The nanobody in this series covered a patch of strands and helix on a DUF503 domain-containing protein from Bacteria division WOR-3. That surface offered an exposed strand backbone for hydrogen bonding, several hydrophobic side chains and a pair of glutamates, with loops along one side.

Target sequence: MSVGLLLLDCFVNQSRSLKDKRRIIKSMTERLRRNFNIAICEVEYQNQWQRARLAIVLVNTRWSMAQRTISRILGFFERDRRIELLNAETQKLY

Starting nanobody: EVQLVESGGGLVQPGGSLRLSCAASGFPPGDKYVIGWVRRAPGKGEELVARLRQSTGDTSYADSVKGRFTISADISKNTAYLQMNSLRVEDTAVYYCARRLEVTPEDPSFRAYWGQGTLVTVSS

Predicted starting complex, target first:
């Protein structure tokens, strides 16, 4: 059993208000929850229009499977034109 | 010892043009990068104005600059550019270049590197 943490820093493109950013972040987090067995929340920059830091926690039977899920999650972000990734940090928690 | 050094900022009248440069050193030459230009205006947040994906040549622009700004790169000089045309007072900001590795299935971790910024002032 492995537990992984993925920390993401990103820009939310075209956001002109906190309301715009929160709508885009909510849309993305809902899509991620539907496609992946994860917990996710915004952990920093909540009061900025165009920045977000997201934390994602996942569990799998082995670390190699957790890593594959992480790669698929990052692919989701790379395909979404509303969000541009700046940093991604992967930590094996367990 | 990775470095990004921006240049080309300055004072310009509305309607004018500037070309920003971002010289990179210490980056492995075989890797593929996502290169971006981010601006920060006084009292406002950061805005990603342009992005270039080296592997595909794909570009993306903020609506606020679309049609006026062009991002490009010269591989032989390890330098990225932002051509800024039809400048407006609202484009006044410190402009930073940023560079990160492209995501791969084998290594999903990356960190953006940032330059120190170059000031662009658009004033009549």
């Amino acid at each position: 059993m492995s537990v992984g943490l993925l920390l993401l820093d990103c820009f939310v493109n075209q956001s002109r208000s906190l309301k715009d950013k929160r709508r885009i972040i909510k849309s993305m987090t809902e899509r991620l929850r539907r496609n992946f067995n994860i917990a996710i929340c915004e952990v920093e920059y909540q009061n900025q229009w165009q920045r977000a830091r997201l934390a994602i926690v996942l569990v799998n039977t082995r670390w190699s499977m957790a890593q594959r899920t992480i790669s698929r999650i990052l692919g989701f972000f790379e395909r979404d034109r509303r969000i541009e990734l700046l940093n991604a940090e992967t930590q094996k928690l367990y | 010892e990775v470095q990004l050094v921006e240049s080309g900022g300055g004072l310009v009248q509305p309607g004018g043009s500037l070309r920003l440069s971002c010289a990179a050193s210490g980056f492995p030459p075989g890797d593929k990068y996502v290169i971006g230009w981010v601006r920060r205006a006084p009292g406002k947040g950061e805005e990603l104005v342009a992005r270039l994906r080296q592997s595909t040549g794909d570009t993306s622009y903020a609506d606020s600059v679309k049609g006026r700004f062009t991002i490009s790169a010269d591989i032989s000089k390890n330098t990225a550019y932002l051509q800024m045309n039809s400048l407006r007072v609202e484009d006044t900001a410190v402009y930073y270049c940023a560079r990160r590795l492209e995501v791969t299935p084998e290594d999903p971790s990356f960190r953006a590197y940032w330059g120190q910024g170059t000031l662009v002032t658009v004033s009549s």

Numbering runs sequentially along each chain, without an antibody scheme. All structures, and all verdicts on whether a mutation helped, hurt or left binding alone, came from computation rather than measurement.

At the start, the binder's third variable loop, CDR3, ran along target L85 to T90 and reached the helix carrying S71 and E78. Binder arginines R51, R53 and R100 paired with target E78 and E84, while the nanobody framework covered target F11. Each mutant was made from, and compared with, the best design so far, called the working design.

## Mutant 1: The middle of CDR3

P105->D/D107->T made a better predicted binder and became the working design. The backbone hydrogen bond to target S71 moved from binder position 105 to 107, where aspartate had made no lasting contact. Elsewhere, binder D58 gained a salt bridge to target R81, although binder R51 also came near that positive charge and P108 left target I70. The loop may have settled differently, but neither mutation can be credited alone.

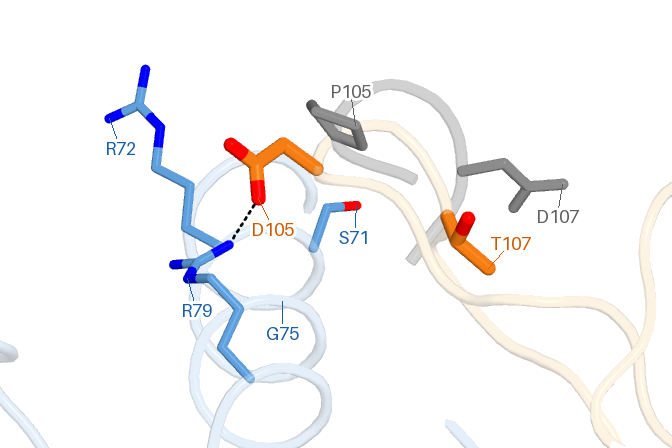
P105->D/D107->T near target S71 and R79, with the old binder laid onto the new pose, old side chains in gray, new ones in orange and target residues in blue. Only one of the repeated predictions is pictured each time, with dashes for its possible hydrogen bonds; the text counts only contacts that most of the models share.

## Mutant 2: Two histidines

With R100->H/P108->H, predicted binding was weaker. Binder R100 had formed salt bridges with target E78 and E84. Histidine, shorter and mostly neutral, hydrogen-bonded to E84 and the L85 backbone but made neither bridge. Binder H108 added contacts with target Q67 and S71, so the missing charge at 100 seems the likelier cost.

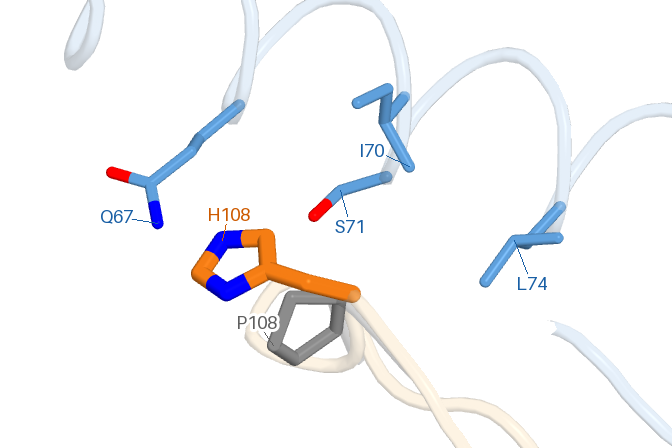
P108->H beside target Q67, I70, S71 and L74.

## Mutant 3: Lysine and arginine in CDR3

R100->K/V103->R was less likely to bind, by the model. Binder K100 kept the salt bridge to target E84 but not the one to E78. Binder V103 had rested against target L74 and E78, whereas arginine found no stable partner there. Adding positive charge near a glutamate evidently did not ensure that the two would pair.

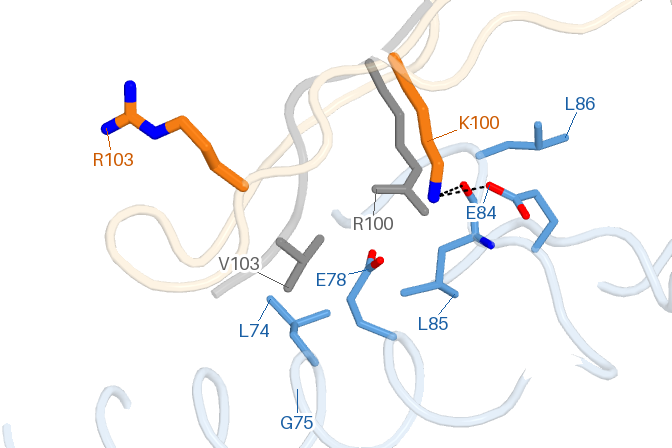
R100->K/V103->R with target L74, E78, E84 and L85.

## Mutant 4: Positions 105 and 112

D105->P/A112->V gave a poorer predicted binder. Valine kept alanine's contacts with target L86 and N87, and the restored proline only grazed target S71. Farther away, the framework lost contacts, including binder V38 against target F11. The contacts at the mutated sites did not explain the result.

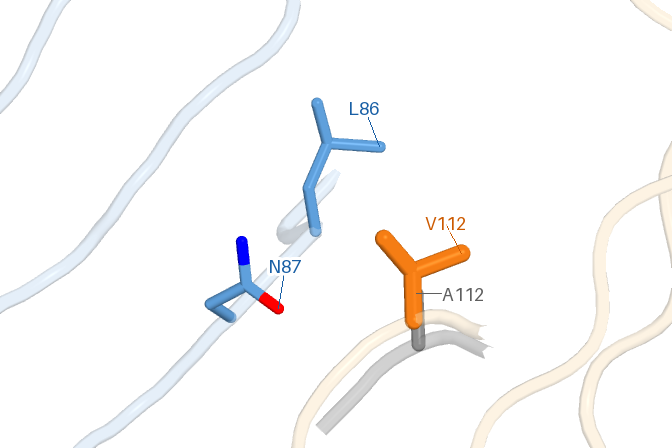
A112->V next to target L86 and N87.

## Mutant 5: Arginines in CDR2 and CDR3

Predicted binding was far weaker for R53->N/R100->M, and the binder could not be placed reliably. In the working design, both arginines formed salt bridges to target E78, and R100 also reached E84. Two neutral replacements probably left this acidic patch short of partners.

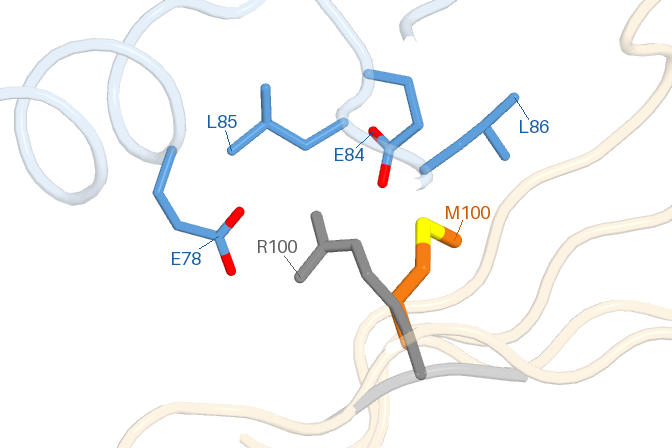
R100->M laid onto the earlier design's pose, near target E78, E84, L85 and L86.

## Mutant 6: Three rings in CDR3

V103->H/D105->Y/R111->Y was much less likely to bind, by the model. No dependable complex emerged, leaving only the old contacts as evidence. Binder V103 had sat against target L74 and E78, while D105 and R111 were peripheral. Bulky rings may have crowded the helix or reshaped the loop.

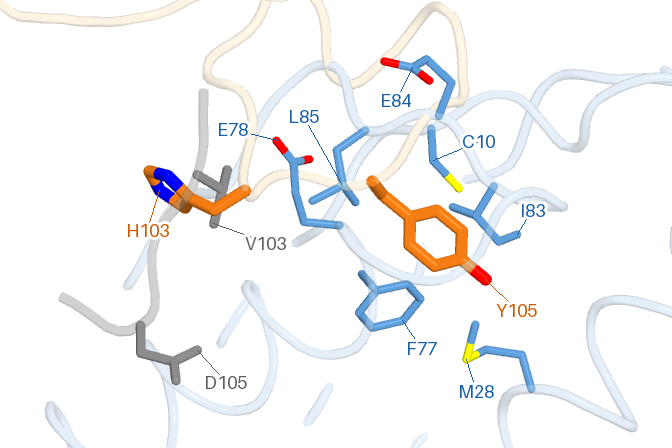
V103->H/D105->Y laid onto the earlier design's pose, with target F77, E78, E84 and L85.

## Mutant 7: Two alanines and a tyrosine

V103->A/S109->A/R111->Y made a far poorer predicted binder, whose position on the target was uncertain. Alanine at binder 103 would offer less surface to target L74 and E78, while S109 had made only light contact. This mutant shared R111->Y with the previous one, which casts suspicion on the tyrosine without isolating it.

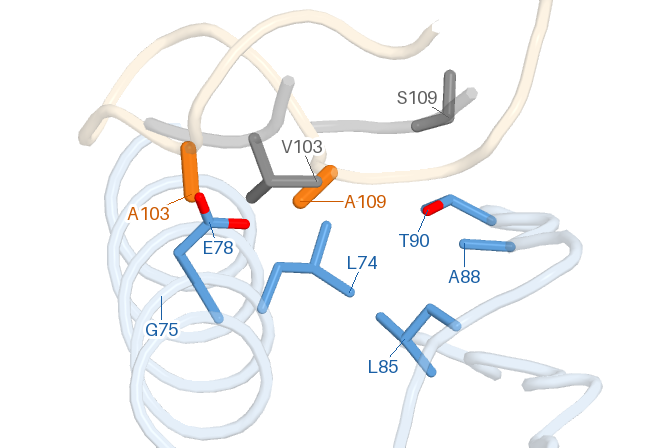
V103->A/S109->A with target L74, E78, A88 and T90.

## Mutant 8: Two tyrosines and an isoleucine

R53->Y/V103->Y/T107->I weakened predicted binding. Binder Y103 spread along the target helix from S71 to E78 and hydrogen-bonded to the S71 backbone. However, Y53 gave up the salt bridge to target E78, and I107 lost its backbone bond to S71. Those polar losses plausibly outweighed the broader packing.

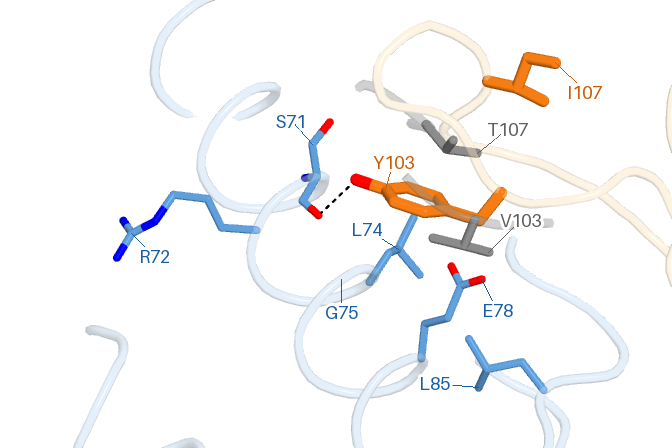
V103->Y/T107->I along target S71, L74, G75 and E78.

## Mutant 9: Positions 104 and 108

Predicted binding was stronger with T104->A/P108->V, and both mutations entered the working design. Binder V108 kept proline's backbone hydrogen bond to target T90 and added packing against Q67 and I70, although F110 slipped off target L74. Position 104 only brushed target S71 before and after. A compact hydrophobic side chain meeting the helix is the likelier explanation, though valine was not tested alone.

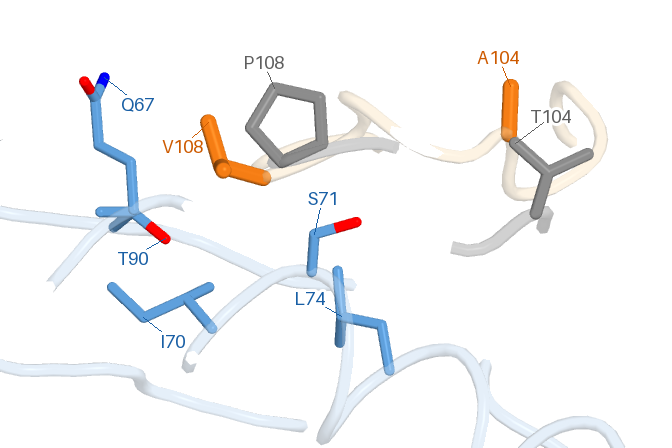
T104->A/P108->V near target Q67, I70, S71 and T90.

## Mutant 10: Positions 53 and 109

R53->K/S109->L was a poorer predicted binder. Lysine kept the positive charge but lost the salt bridge to target E78, perhaps for lack of arginine's reach and broad tip. Binder S109 had been hydrogen-bonded to the target T90 backbone in this working design, something a leucine side chain cannot do.

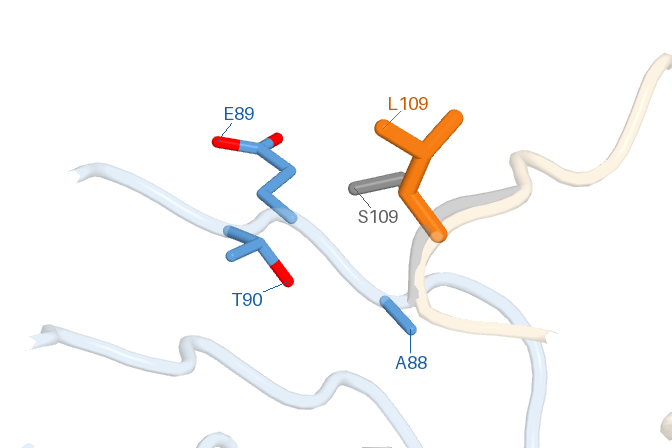
S109->L beside target A88, E89 and T90.

## Mutant 11: One carbon more, one fewer

V103->I/E106->D left predicted binding about the same, and the working design stayed as it was. Isoleucine lay against target L74 and E78 as valine had, and either acid at binder 106 only skimmed target S71. Elsewhere, binder F110 regained target L74 while R100 stopped packing against target L85.

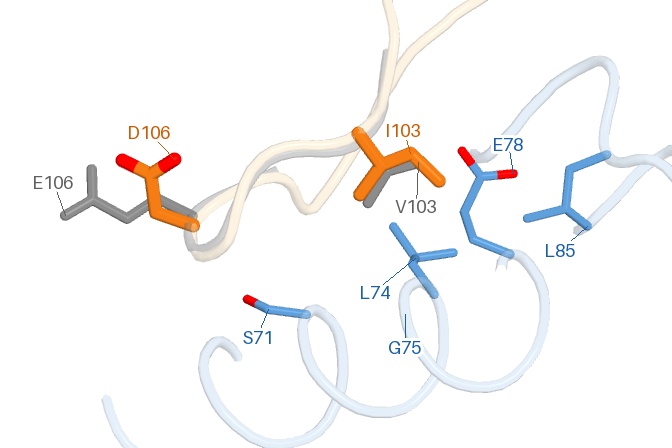
V103->I/E106->D with target S71, L74 and E78.

## Mutant 12: Proline, threonine and glycine

V103->P/A104->T/E106->G was more likely to bind, by the model, and became the working design. Binder P103 stayed against target E78 but let go of L74, and the restored T104 remained marginal. G106 made a backbone hydrogen bond to target S71, which glutamate had hardly reached. Proline restricts a backbone and glycine frees it, so together they may have suited this turn, though their separate effects are unknown.

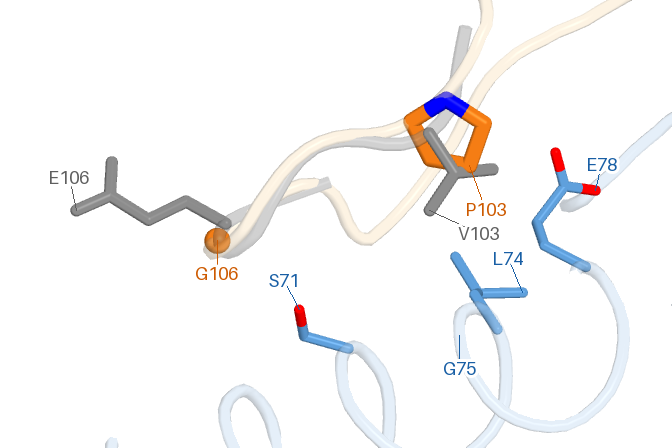
V103->P/E106->G beside target S71, L74, G75 and E78.

## Mutant 13: Positions 108 and 110

With V108->P/F110->V, predicted binding was much weaker. Binder F110 had lain across target L85, L86, N87 and A88, and the smaller valine covered only N87 and A88. Proline at 108 touched target I70 and S71 but no longer packed against Q67 or T90. Both positions kept their backbone hydrogen bonds, which suggests that side-chain coverage mattered in its own right.

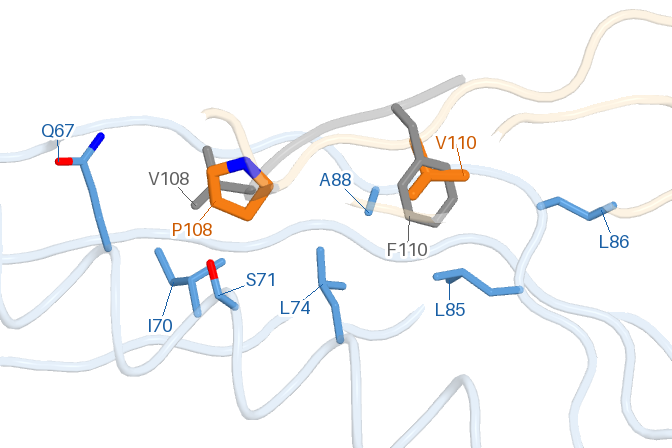
V108->P/F110->V with target Q67, I70, L85, L86 and A88.

## Mutant 14: Positions 51 and 109

R51->Q/S109->F produced a far poorer predicted binder, with no trustworthy placement. Binder R51 had leaned on target E84 and formed a salt bridge with it, which neutral glutamine cannot do. Phenylalanine also removed the serine hydroxyl that had bonded to the target T90 backbone. Either loss could have contributed.

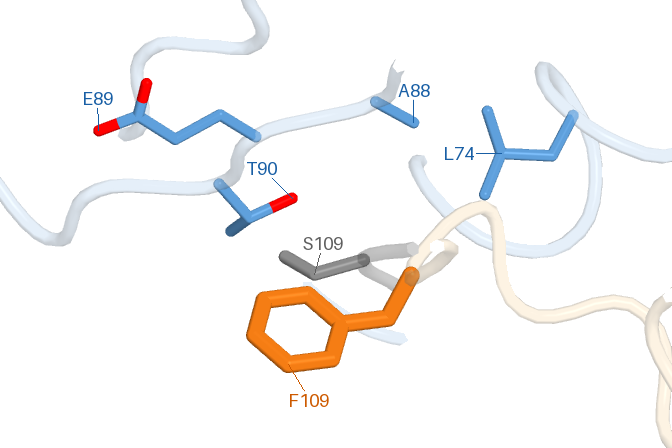
S109->F laid onto the earlier design's pose, near target L74, A88, E89 and T90.

## Mutant 15: Positions 51 and 100

By the model, R51->P/R100->N was far less likely to bind. The new complex was too uncertain to interpret, but the mutations removed the binder arginines that had paired with target E84 and E78, respectively. Proline may also have distorted the backbone at the base of CDR2.

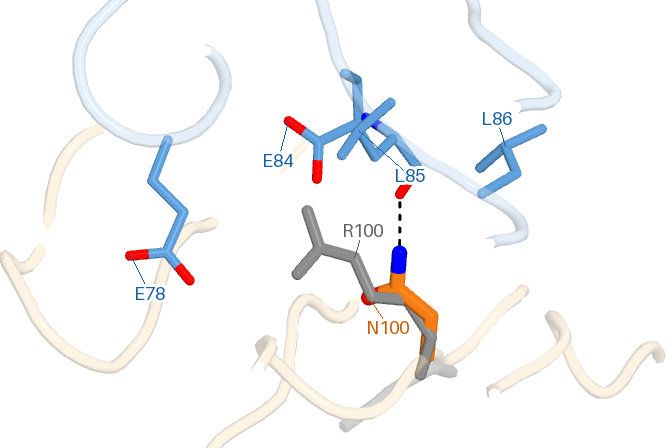
R100->N with target E78, E84, L85 and L86.

## Mutant 16: One mutation in each CDR

V34->I/R51->K/R100->G greatly weakened predicted binding and yielded no reliable arrangement. Binder V34 had been only at the fringe of target E78 and E84. Lysine preserved the charge at binder 51, but glycine removed the whole side chain that had linked position 100 to target E78 and L85. That loss is a reasonable suspect among the three.

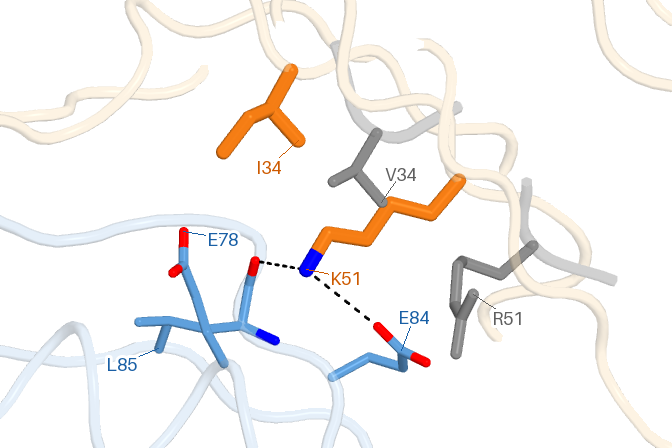
V34->I/R51->K near target E78, E84 and L85.

## Mutant 17: Rings at 104 and 108

T104->H/V108->Y made a poorer predicted binder. Tyrosine met the same target residues as valine, Q67, I70 and T90, so its bulk brought no new partners. Binder H104 had no consistent contact, and nearby G106 lost its hydrogen bond to target S71, possibly because the larger side chains shifted the turn.

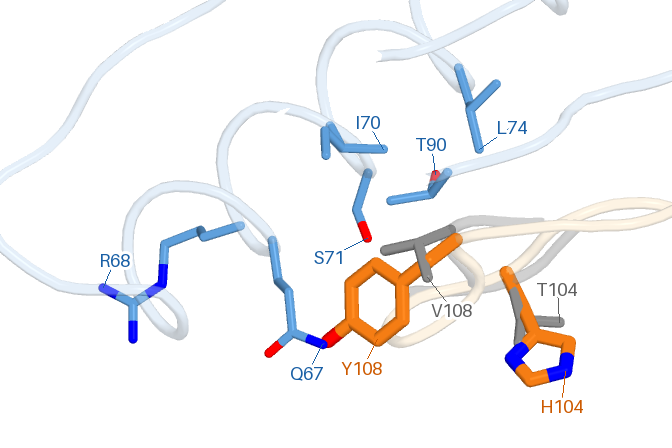
T104->H/V108->Y beside target Q67, I70, S71 and T90.

## Mutant 18: Two charged CDR3 residues

Predicted binding was weaker with E102->M/R111->S. Before and after, binder 102 only grazed target E78, and 111 only grazed target L86 and N87. These contacts offered no explanation, though the charged residues may have helped shape the loop.

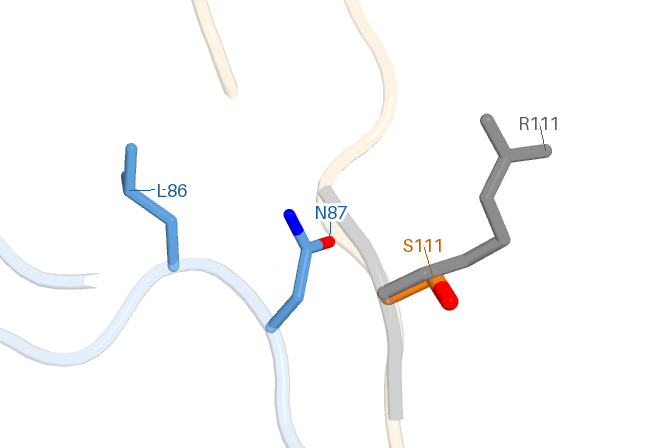
R111->S next to target L86 and N87.

## What the predictions favored

Mutant 12 was the best design overall and a far better predicted binder than the start, with a confidently modelled interface. It carried V103->P/P105->D/E106->G/D107->T/P108->V, all in CDR3, with position 104 back at its original threonine.

Final nanobody: EVQLVESGGGLVQPGGSLRLSCAASGFPPGDKYVIGWVRRAPGKGEELVARLRQSTGDTSYADSVKGRFTISADISKNTAYLQMNSLRVEDTAVYYCARRLEPTDGTVSFRAYWGQGTLVTVSS

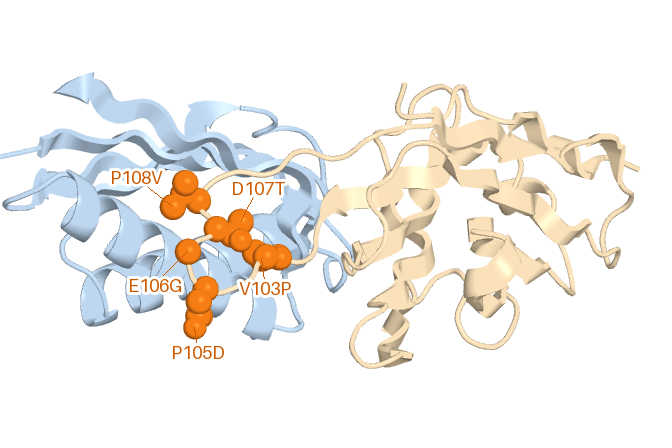
The whole final complex, with the target in pale blue, the binder in pale orange and side chains that differ from the start as orange spheres.

The predictions favored arginines facing the target's acidic patch: binder R51 against E84, and R53 and R100 against E78. Every mutant that replaced one fared worse, even with lysine, although each also carried other mutations.

Along the target strand, they favored backbone pairing backed by hydrophobic cover. Binder F110 and A112 hydrogen-bonded to target A88 and L86, with the aromatic F110 spanning L85 to A88 and the small, polar S109 bonding to T90. Binder V38, E46 and L48 enclosed target F11, and W114 covered target L86, though these framework positions were never varied.

Against the target helix, the preferred loop had compact side chains at binder 103 and 108, proline and valine in the best design, and a glycine at 106 whose backbone reached target S71. The predictions argued against neutralizing the arginines, shrinking F110, replacing R111 merely because it looked peripheral, or loading positions 103 to 109 with bulky side chains.